# Reading a minibinder's interface with a DUF1488 protein

The starting design is an 84-residue minibinder that meets its target, a DUF1488 family protein from Variovorax, with five strands and a helix. All structures and binding effects here are computed, not measured, and may be mistaken.

Target sequence: MPTLIVTKNGIALRNVRLLEGEFRIGRSKSNHLVFPSATVSKTHVVLTRQGRFVTLHDLHSTNGTLVNGDEVMLRPLLDRDIIQICDYEMMYLDRDFASAEVIEDPPLDPEVEDLETDRAPLEAARDVDANGHRIGGSRGARWVGNGVAFALAAQGREIQALITDDALASHFGASVHAADGASRAVSAYEENHVAINVAAWSRYDATQREPIIVRASDFDSA

Starting binder: SMKFIHSYESLKPLKKDVENIAKEKKAELQVWKRGDDTLIHVHDKKRGRILSVLIEPLKEENVKDEKNKRYRITITIINYKKRR

Here is the predicted structure of the unmutated complex.
Amino acid sequence: MPTLIVTKNGIALRNVRLLEGEFRIGRSKSNHLVFPSATVSKTHVVLTRQGRFVTLHDLHSTNGTLVNGDEVMLRPLLDRDIIQICDYEMMYLDRDFASAEVIEDPPLDPEVEDLETDRAPLEAARDVDANGHRIGGSRGARWVGNGVAFALAAQGREIQALITDDALASHFGASVHAADGASRAVSAYEENHVAINVAAWSRYDATQREPIIVRASDFDSA
Amino acid sequence: SMKFIHSYESLKPLKKDVENIAKEKKAELQVWKRGDDTLIHVHDKKRGRILSVLIEPLKEENVKDEKNKRYRITITIINYKKRR
Repeated sequence: MPTLIVTKNGIALRNVRLLEGEFRIGRSKSNHLVFPSATVSKTHVVLTRQGRFVTLHDLHSTNGTLVNGDEVMLRPLLDRDIIQICDYEMMYLDRDFASAEVIEDPPLDPEVEDLETDRAPLEAARDVDANGHRIGGSRGARWVGNGVAFALAAQGREIQALITDDALASHFGASVHAADGASRAVSAYEENHVAINVAAWSRYDATQREPIIVRASDFDSA
Repeated sequence: SMKFIHSYESLKPLKKDVENIAKEKKAELQVWKRGDDTLIHVHDKKRGRILSVLIEPLKEENVKDEKNKRYRITITIINYKKRR
């Protein structure tokens, strides 16, 4: 269980176990670890545990975040890394530490700008022609009436795929009922094509069938 | 986060897709390895968006050849914005 050893000005404050998921640090009481100093941003950093990795993400803090003396925005932590936020210092350990505690998730402050982890809102569409064919998009993605057709590159060939309009609407924020629905659908694919291509590859690995049909259920978590 | 199971053969196209999006978006690409686990971040600072791809080998009995290994792929998409 990875842990933080938290100090201020050389004085130990607490030791914290990091659970899977997000751990917020900042001045606001809506954080897991609250550093009540005017020099610390309301939500200063997020630590995200993903399996064996813990990643530090500075959320555009006013005074920055140092790891081993270097200012950082986003990087995984290594055993014994020293994180500095103003007068606070934390040592990251890849293992459990005696007297470490778990801090429960606090209520989220509705006035704080949220960090969205599993779903992204659709950005404004890039240019497409009058038939909904994209301009400047990747991999030949196009609207085909009930979804976005695309191709997976394999060695020496292409594997044809479709993500349904329902999947784009429910998981990628692309309502296709508006006048620009085709453009919004293609943009949703382009903004999220890594996730959609991973889903398509997973479907193909399981079924070995072409064309690959990626449905909303392919993105449901257990 | 979104989780998927991949064969060894689908890892190369996945890694190439991640590299291509980083180039297209002019985003910072970071690759970290710890044992057989790989963590990839594509950080688009201009849009405030991080694509995180975690690749973990499944521990399966009687699978010794690397091309027969399967992997769990965890994808996390983080959007962040500061209000002014």

The binder spans two main patches. Its first strand, helix and fifth strand gather around a target helix bearing V194, V198 and W201. Its middle strands cover the target's F53, T55, L74 and P76. Salt bridges add to both patches, and the binder's tail reaches toward target residues E113 to A120.

Each mutant is compared with its parent, the best design so far. Changes always refer to binder residues.

## 1. What happens with W32N and L54K?

Prediction: The pair is disfavored by the calculation.

In the parent, W32 rests on the target's P76, and L54 lies against the target's Q50 and F53. The mutant cannot be placed reliably, so its contacts are unknown. Trading two hydrophobic side chains for polar ones probably costs packing, though neither change is tested alone.

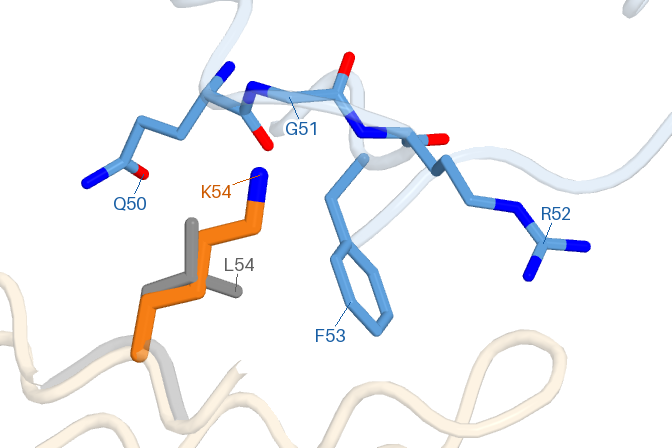
L54K is overlaid on the parent's pose near target Q50, R52 and F53, with the old side chain gray, the new one orange and target residues blue. Only one of the repeated predictions is pictured each time, with dashes for its possible hydrogen bonds; the text goes by what most predictions agree on, which may be fewer bonds.

## 2. How do S10P and Y80E fare?

Prediction: The calculation disfavors this mutant.

Binder S10 touches target W201 and hydrogen-bonds to target D205, while binder Y80 nestles against the target's H57, H60 and L115. No dependable pose emerges afterward. Proline lacks serine's hydroxyl and can strain a helix, and glutamate has no ring to pack, so either could be responsible.

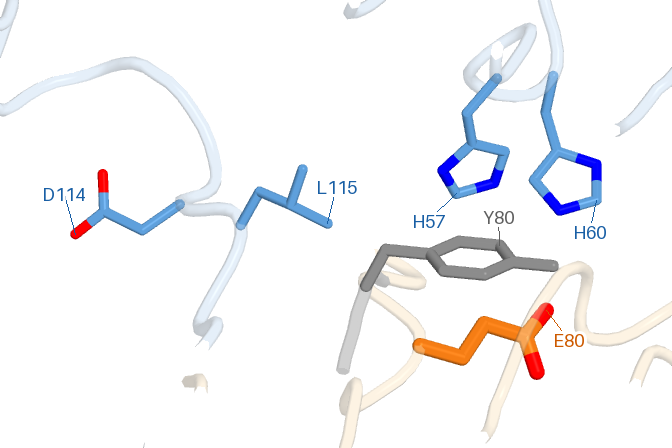
Y80E is laid onto the parent's pose beside target H57, H60 and L115.

## 3. What does N79Y do on the fifth strand?

Prediction: Tyrosine is disfavored here.

Binder N79 shares a backbone-to-backbone hydrogen bond with target E116 and touches target A120. Tyrosine could in principle keep that bond, but a different side chain may disturb the local fit. The mutant's placement is too uncertain to check.

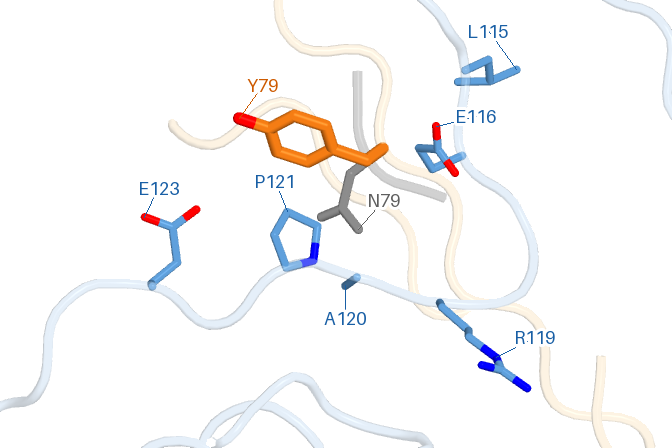
N79Y is superimposed on the parent's pose near target E116, R119 and A120.

## 4. How does the helix take L14Y?

Prediction: The change comes out disfavored.

The parent's L14 sits against target V198, a pairing of two aliphatic side chains. A bigger ring with a polar tip may fit poorly there, although there is no trustworthy mutant complex to show it.

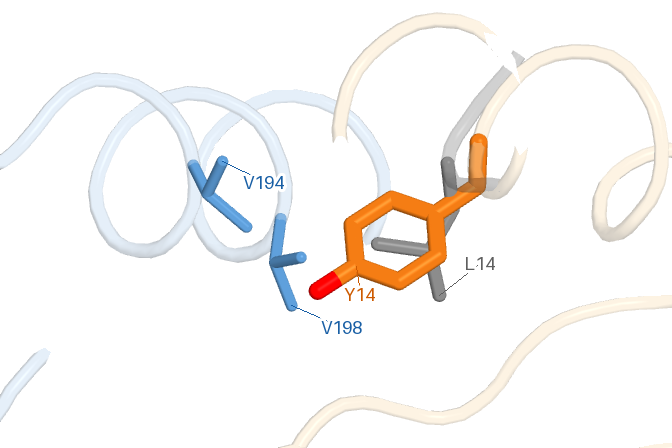
L14Y appears on the parent's pose with target V194 and V198.

## 5. What about N79E?

Prediction: Glutamate is disfavored by the calculation.

It is unclear whether the contacts with target E116 and A120 survive, because the binding mode is unresolved. With both an aromatic and an acidic replacement falling behind, asparagine's compact shape or backbone preferences may be what counts.

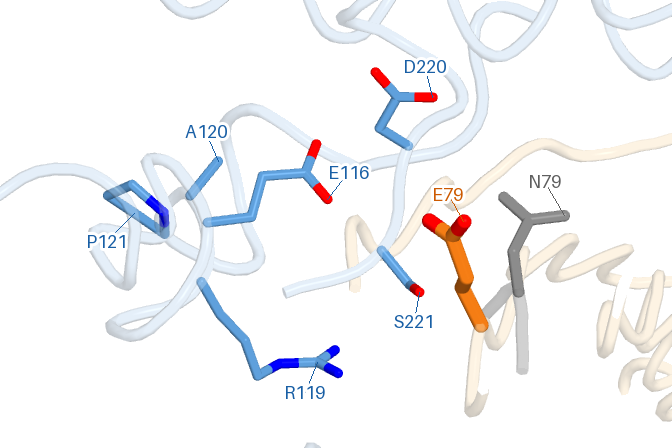
N79E is shown with target E116, R119, A120 and P121.

## 6. What comes of S10Y with L39W?

Prediction: Together they are disfavored.

Both changes add bulk where the parent already meets the target: S10 at target W201 and D205, and L39 at target F53. Crowding is a reasonable guess, but the mutant has no clear pose and the two effects cannot be separated.

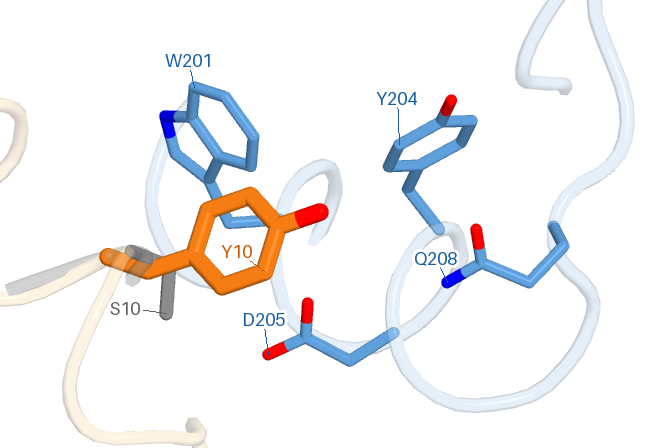
S10Y is overlaid on the parent's pose near target W201, Y204 and D205.

## 7. Where do W32F and L39F lead?

Prediction: The calculation strongly disfavors this combination.

W32F shrinks the ring lying on target P76, while L39F puts a ring where leucine meets target F53. The new contacts cannot be read with confidence. Both positions stay hydrophobic, which suggests that shape also matters on this patch.

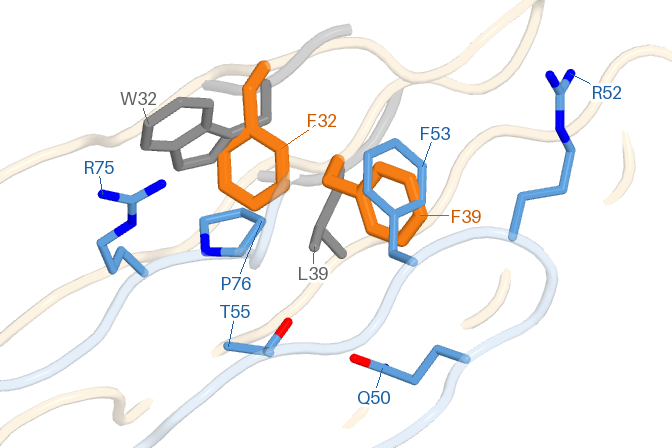
L39F and W32F are laid onto the parent's pose by target F53, T55 and P76.

## 8. What is the effect of K12Q and I75F?

Prediction: This mutant is disfavored relative to the parent.

Binder K12 has no lasting contact with the target, whereas I75 fits against the target's V194, A195 and V198. That makes the bulkier phenylalanine the likelier cause. Without a reliable pose or a single-change mutant, however, K12Q cannot be cleared.

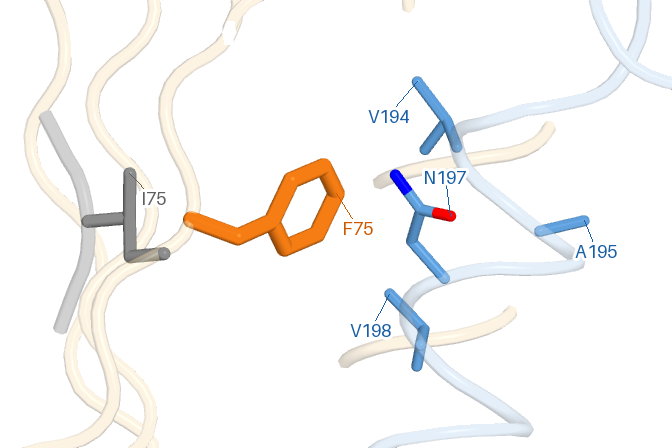
I75F is shown beside target V194, A195 and V198.

## 9. Does N20Y make a difference?

Prediction: It is strongly disfavored by the calculation.

Binder N20 only grazes target R139, and the tyrosine mutant finds no convincing placement. The contacts do not explain so large an effect.

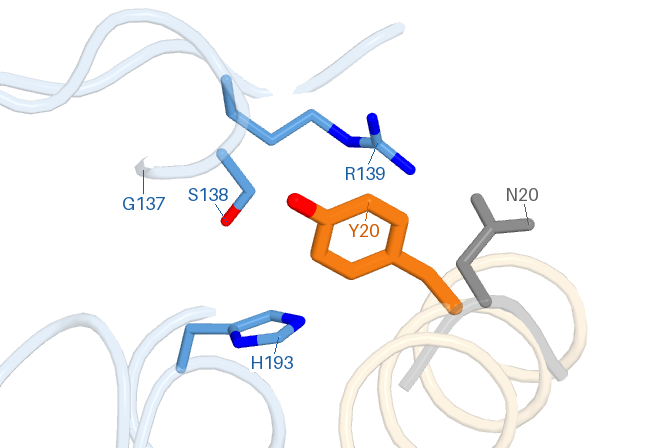
N20Y is superimposed on the parent's pose near target S138, R139 and H193.

## 10. How do K25L and W32F play out?

Prediction: The calculation disfavors the pair.

Leucine cannot form the salt bridge that binder K25 makes with target E191, and phenylalanine offers target P76 less surface than W32 does. Either loss could matter, and the mutant's geometry is uncertain. All the mutants that replace W32 fall behind, but each carries a second change.

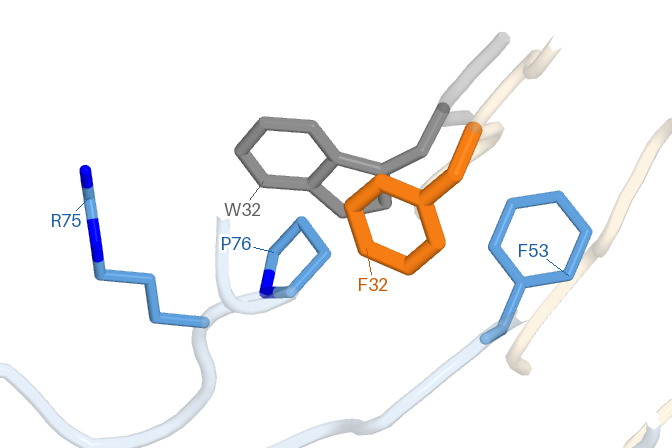
W32F is shown with target F53, R75 and P76.

## 11. What does N79M bring?

Prediction: Methionine is disfavored, so the starting design is still the parent.

Once more, no firm pose reveals what becomes of the contacts with target E116 and A120. Aromatic, acidic and flexible nonpolar replacements all trail asparagine, suggesting that its short amide suits the local backbone arrangement in this parent.

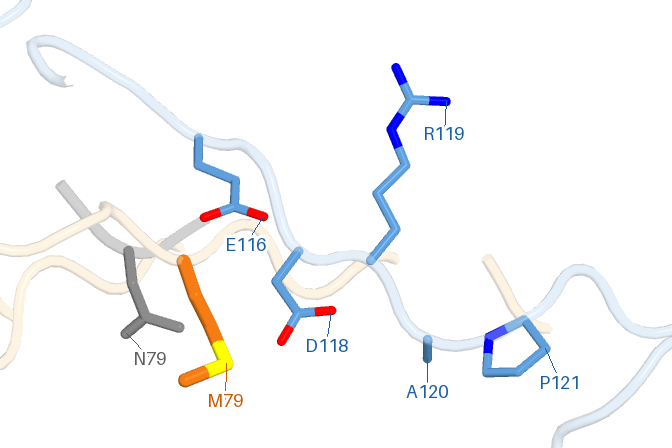
N79M appears with target E116, R119 and A120.

## 12. What happens with H41L on the third strand?

Prediction: Leucine is strongly favored by the calculation, and this mutant becomes the parent.

H41 lies against the target's T55 and L74. The leucine keeps L74 and meets target P76 in place of T55. A nonpolar side chain plausibly matches this leucine and proline surface better than histidine, whose polar nitrogens are costly to bury without partners. Elsewhere, binder E24 gains a salt bridge to target R139.

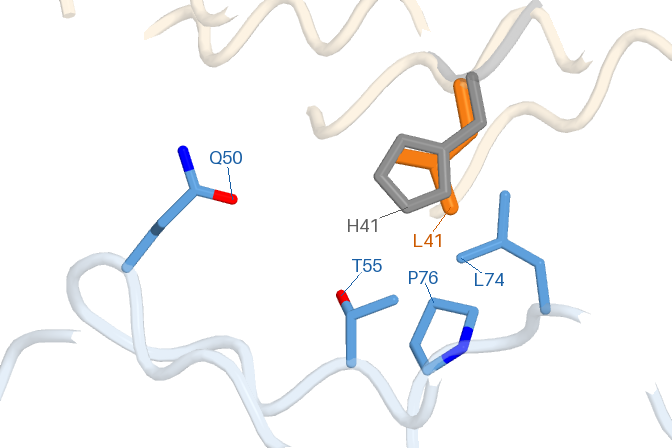
H41L is shown among target Q50, T55, L74 and P76.

## 13. How do I5S and R83G compare with the parent?

Prediction: They are strongly disfavored, and the H41L parent stays.

The backbone of binder I5 hydrogen-bonds to target S202. Serine only brushes that residue, and binder H6 loses its packing there too. Binder R83 has no persistent contact in this parent, and the glycine hardly reaches target L59. The losses point toward I5S, perhaps because branched isoleucine helps hold the strand in shape, but R83G may contribute.

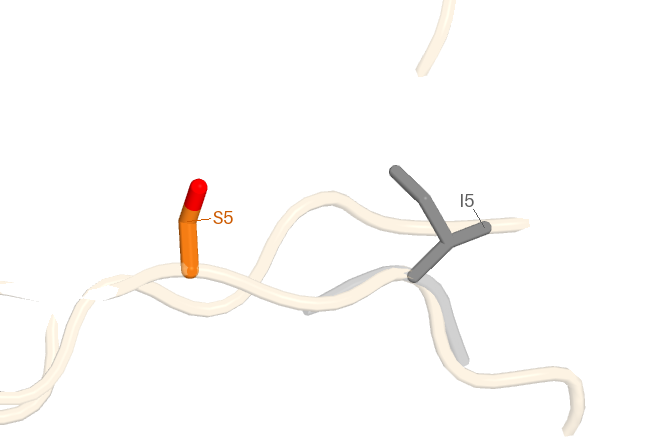
I5S is shown with the parent laid onto the mutant's pose, where no target residue is near enough to draw.

## 14. What does P13L do in the helix?

Prediction: The calculation disfavors it.

Proline and leucine both lean on target W201, so the contacts offer no clear explanation. The compact proline ring may simply fit better against the tryptophan.

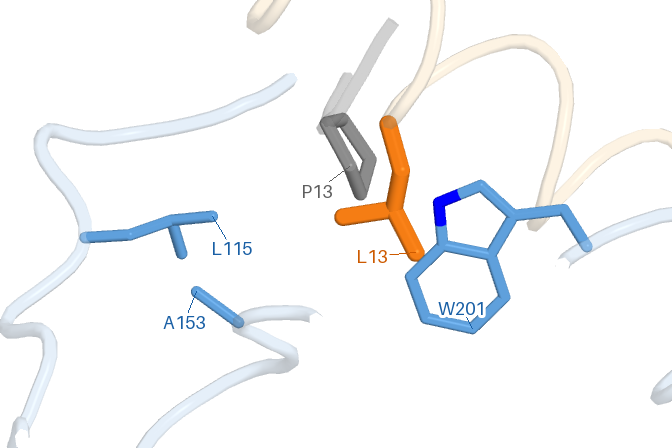
P13L is shown with target L115, A153 and W201.

## 15. What follows from H6I and I21E?

Prediction: The pair is favored by the calculation and is carried forward.

Binder H6 touches the target's V198, W201 and S202 and hydrogen-bonds to the V198 backbone. Isoleucine keeps only the packing on W201 and S202. At binder position 21, packing against target H193 and V194 gives way to a hydrogen bond from glutamate to H193.

The pose also shifts, and the salt bridges from binder E24 and K25 to target R139 and E191, respectively, disappear. Isoleucine's liking for strands or the new hydrogen bond may outweigh those losses, but neither change can be credited alone.

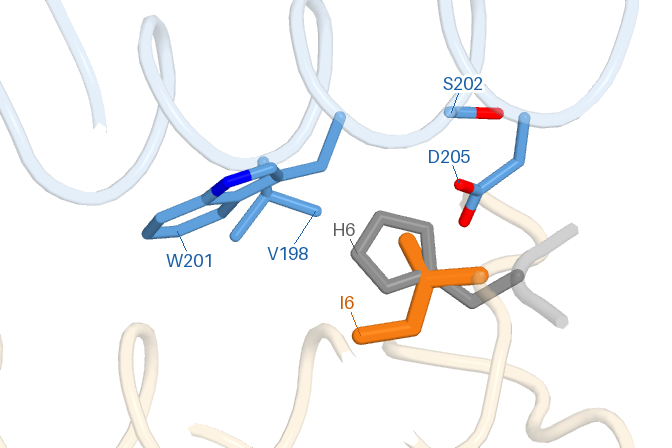
H6I is shown beside target V198, W201, S202 and D205.

## What this target wants from a binder

The best design of the series carries H6I, I21E and H41L. The calculation strongly favors it over the start and models its interface with confidence.

Final binder: SMKFIISYESLKPLKKDVENEAKEKKAELQVWKRGDDTLILVHDKKRGRILSVLIEPLKEENVKDEKNKRYRITITIINYKKRR

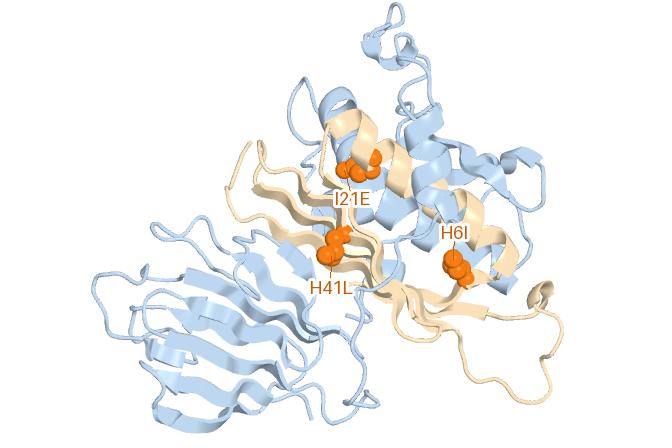
The whole final complex has the target in pale blue, the binder in pale orange and the side chains that differ from the start as orange spheres.

On the target's strands, the predictions favor closely fitted hydrophobic side chains. The clearest evidence is binder L41 against target L74 and P76. Binder W32 also covers P76, while binder L39 and L54 cover target F53.

Along the target helix, the favored design sets M2, F4, L14, V18, L51, I73 and I75 against the nonpolar face around target V194, A195 and V198. Binder I6, S10 and P13 surround target W201, and the backbone of binder I5 holds target S202.

Polar partners complete the modelled interface, though most are not varied here. Binder R34, D37 and R47 form salt bridges with target D94, R52 and E191, respectively. Binder S7 hydrogen-bonds to target D205, and binder D17 and E21 do the same with target H193.

The predictions argue against tyrosine at binder positions 14 and 20, leucine at 13, and all three replacements for N79, even though N79 is not among the final contacts. With less certainty, since the changes come in pairs, they also discourage aromatic rings at 39 and 75, polar residues at 5 and 54, and replacing S10, W32 or Y80. Overall, they favor nonpolar side chains sized to the surface they cover, with hydrogen bonds and salt bridges alongside.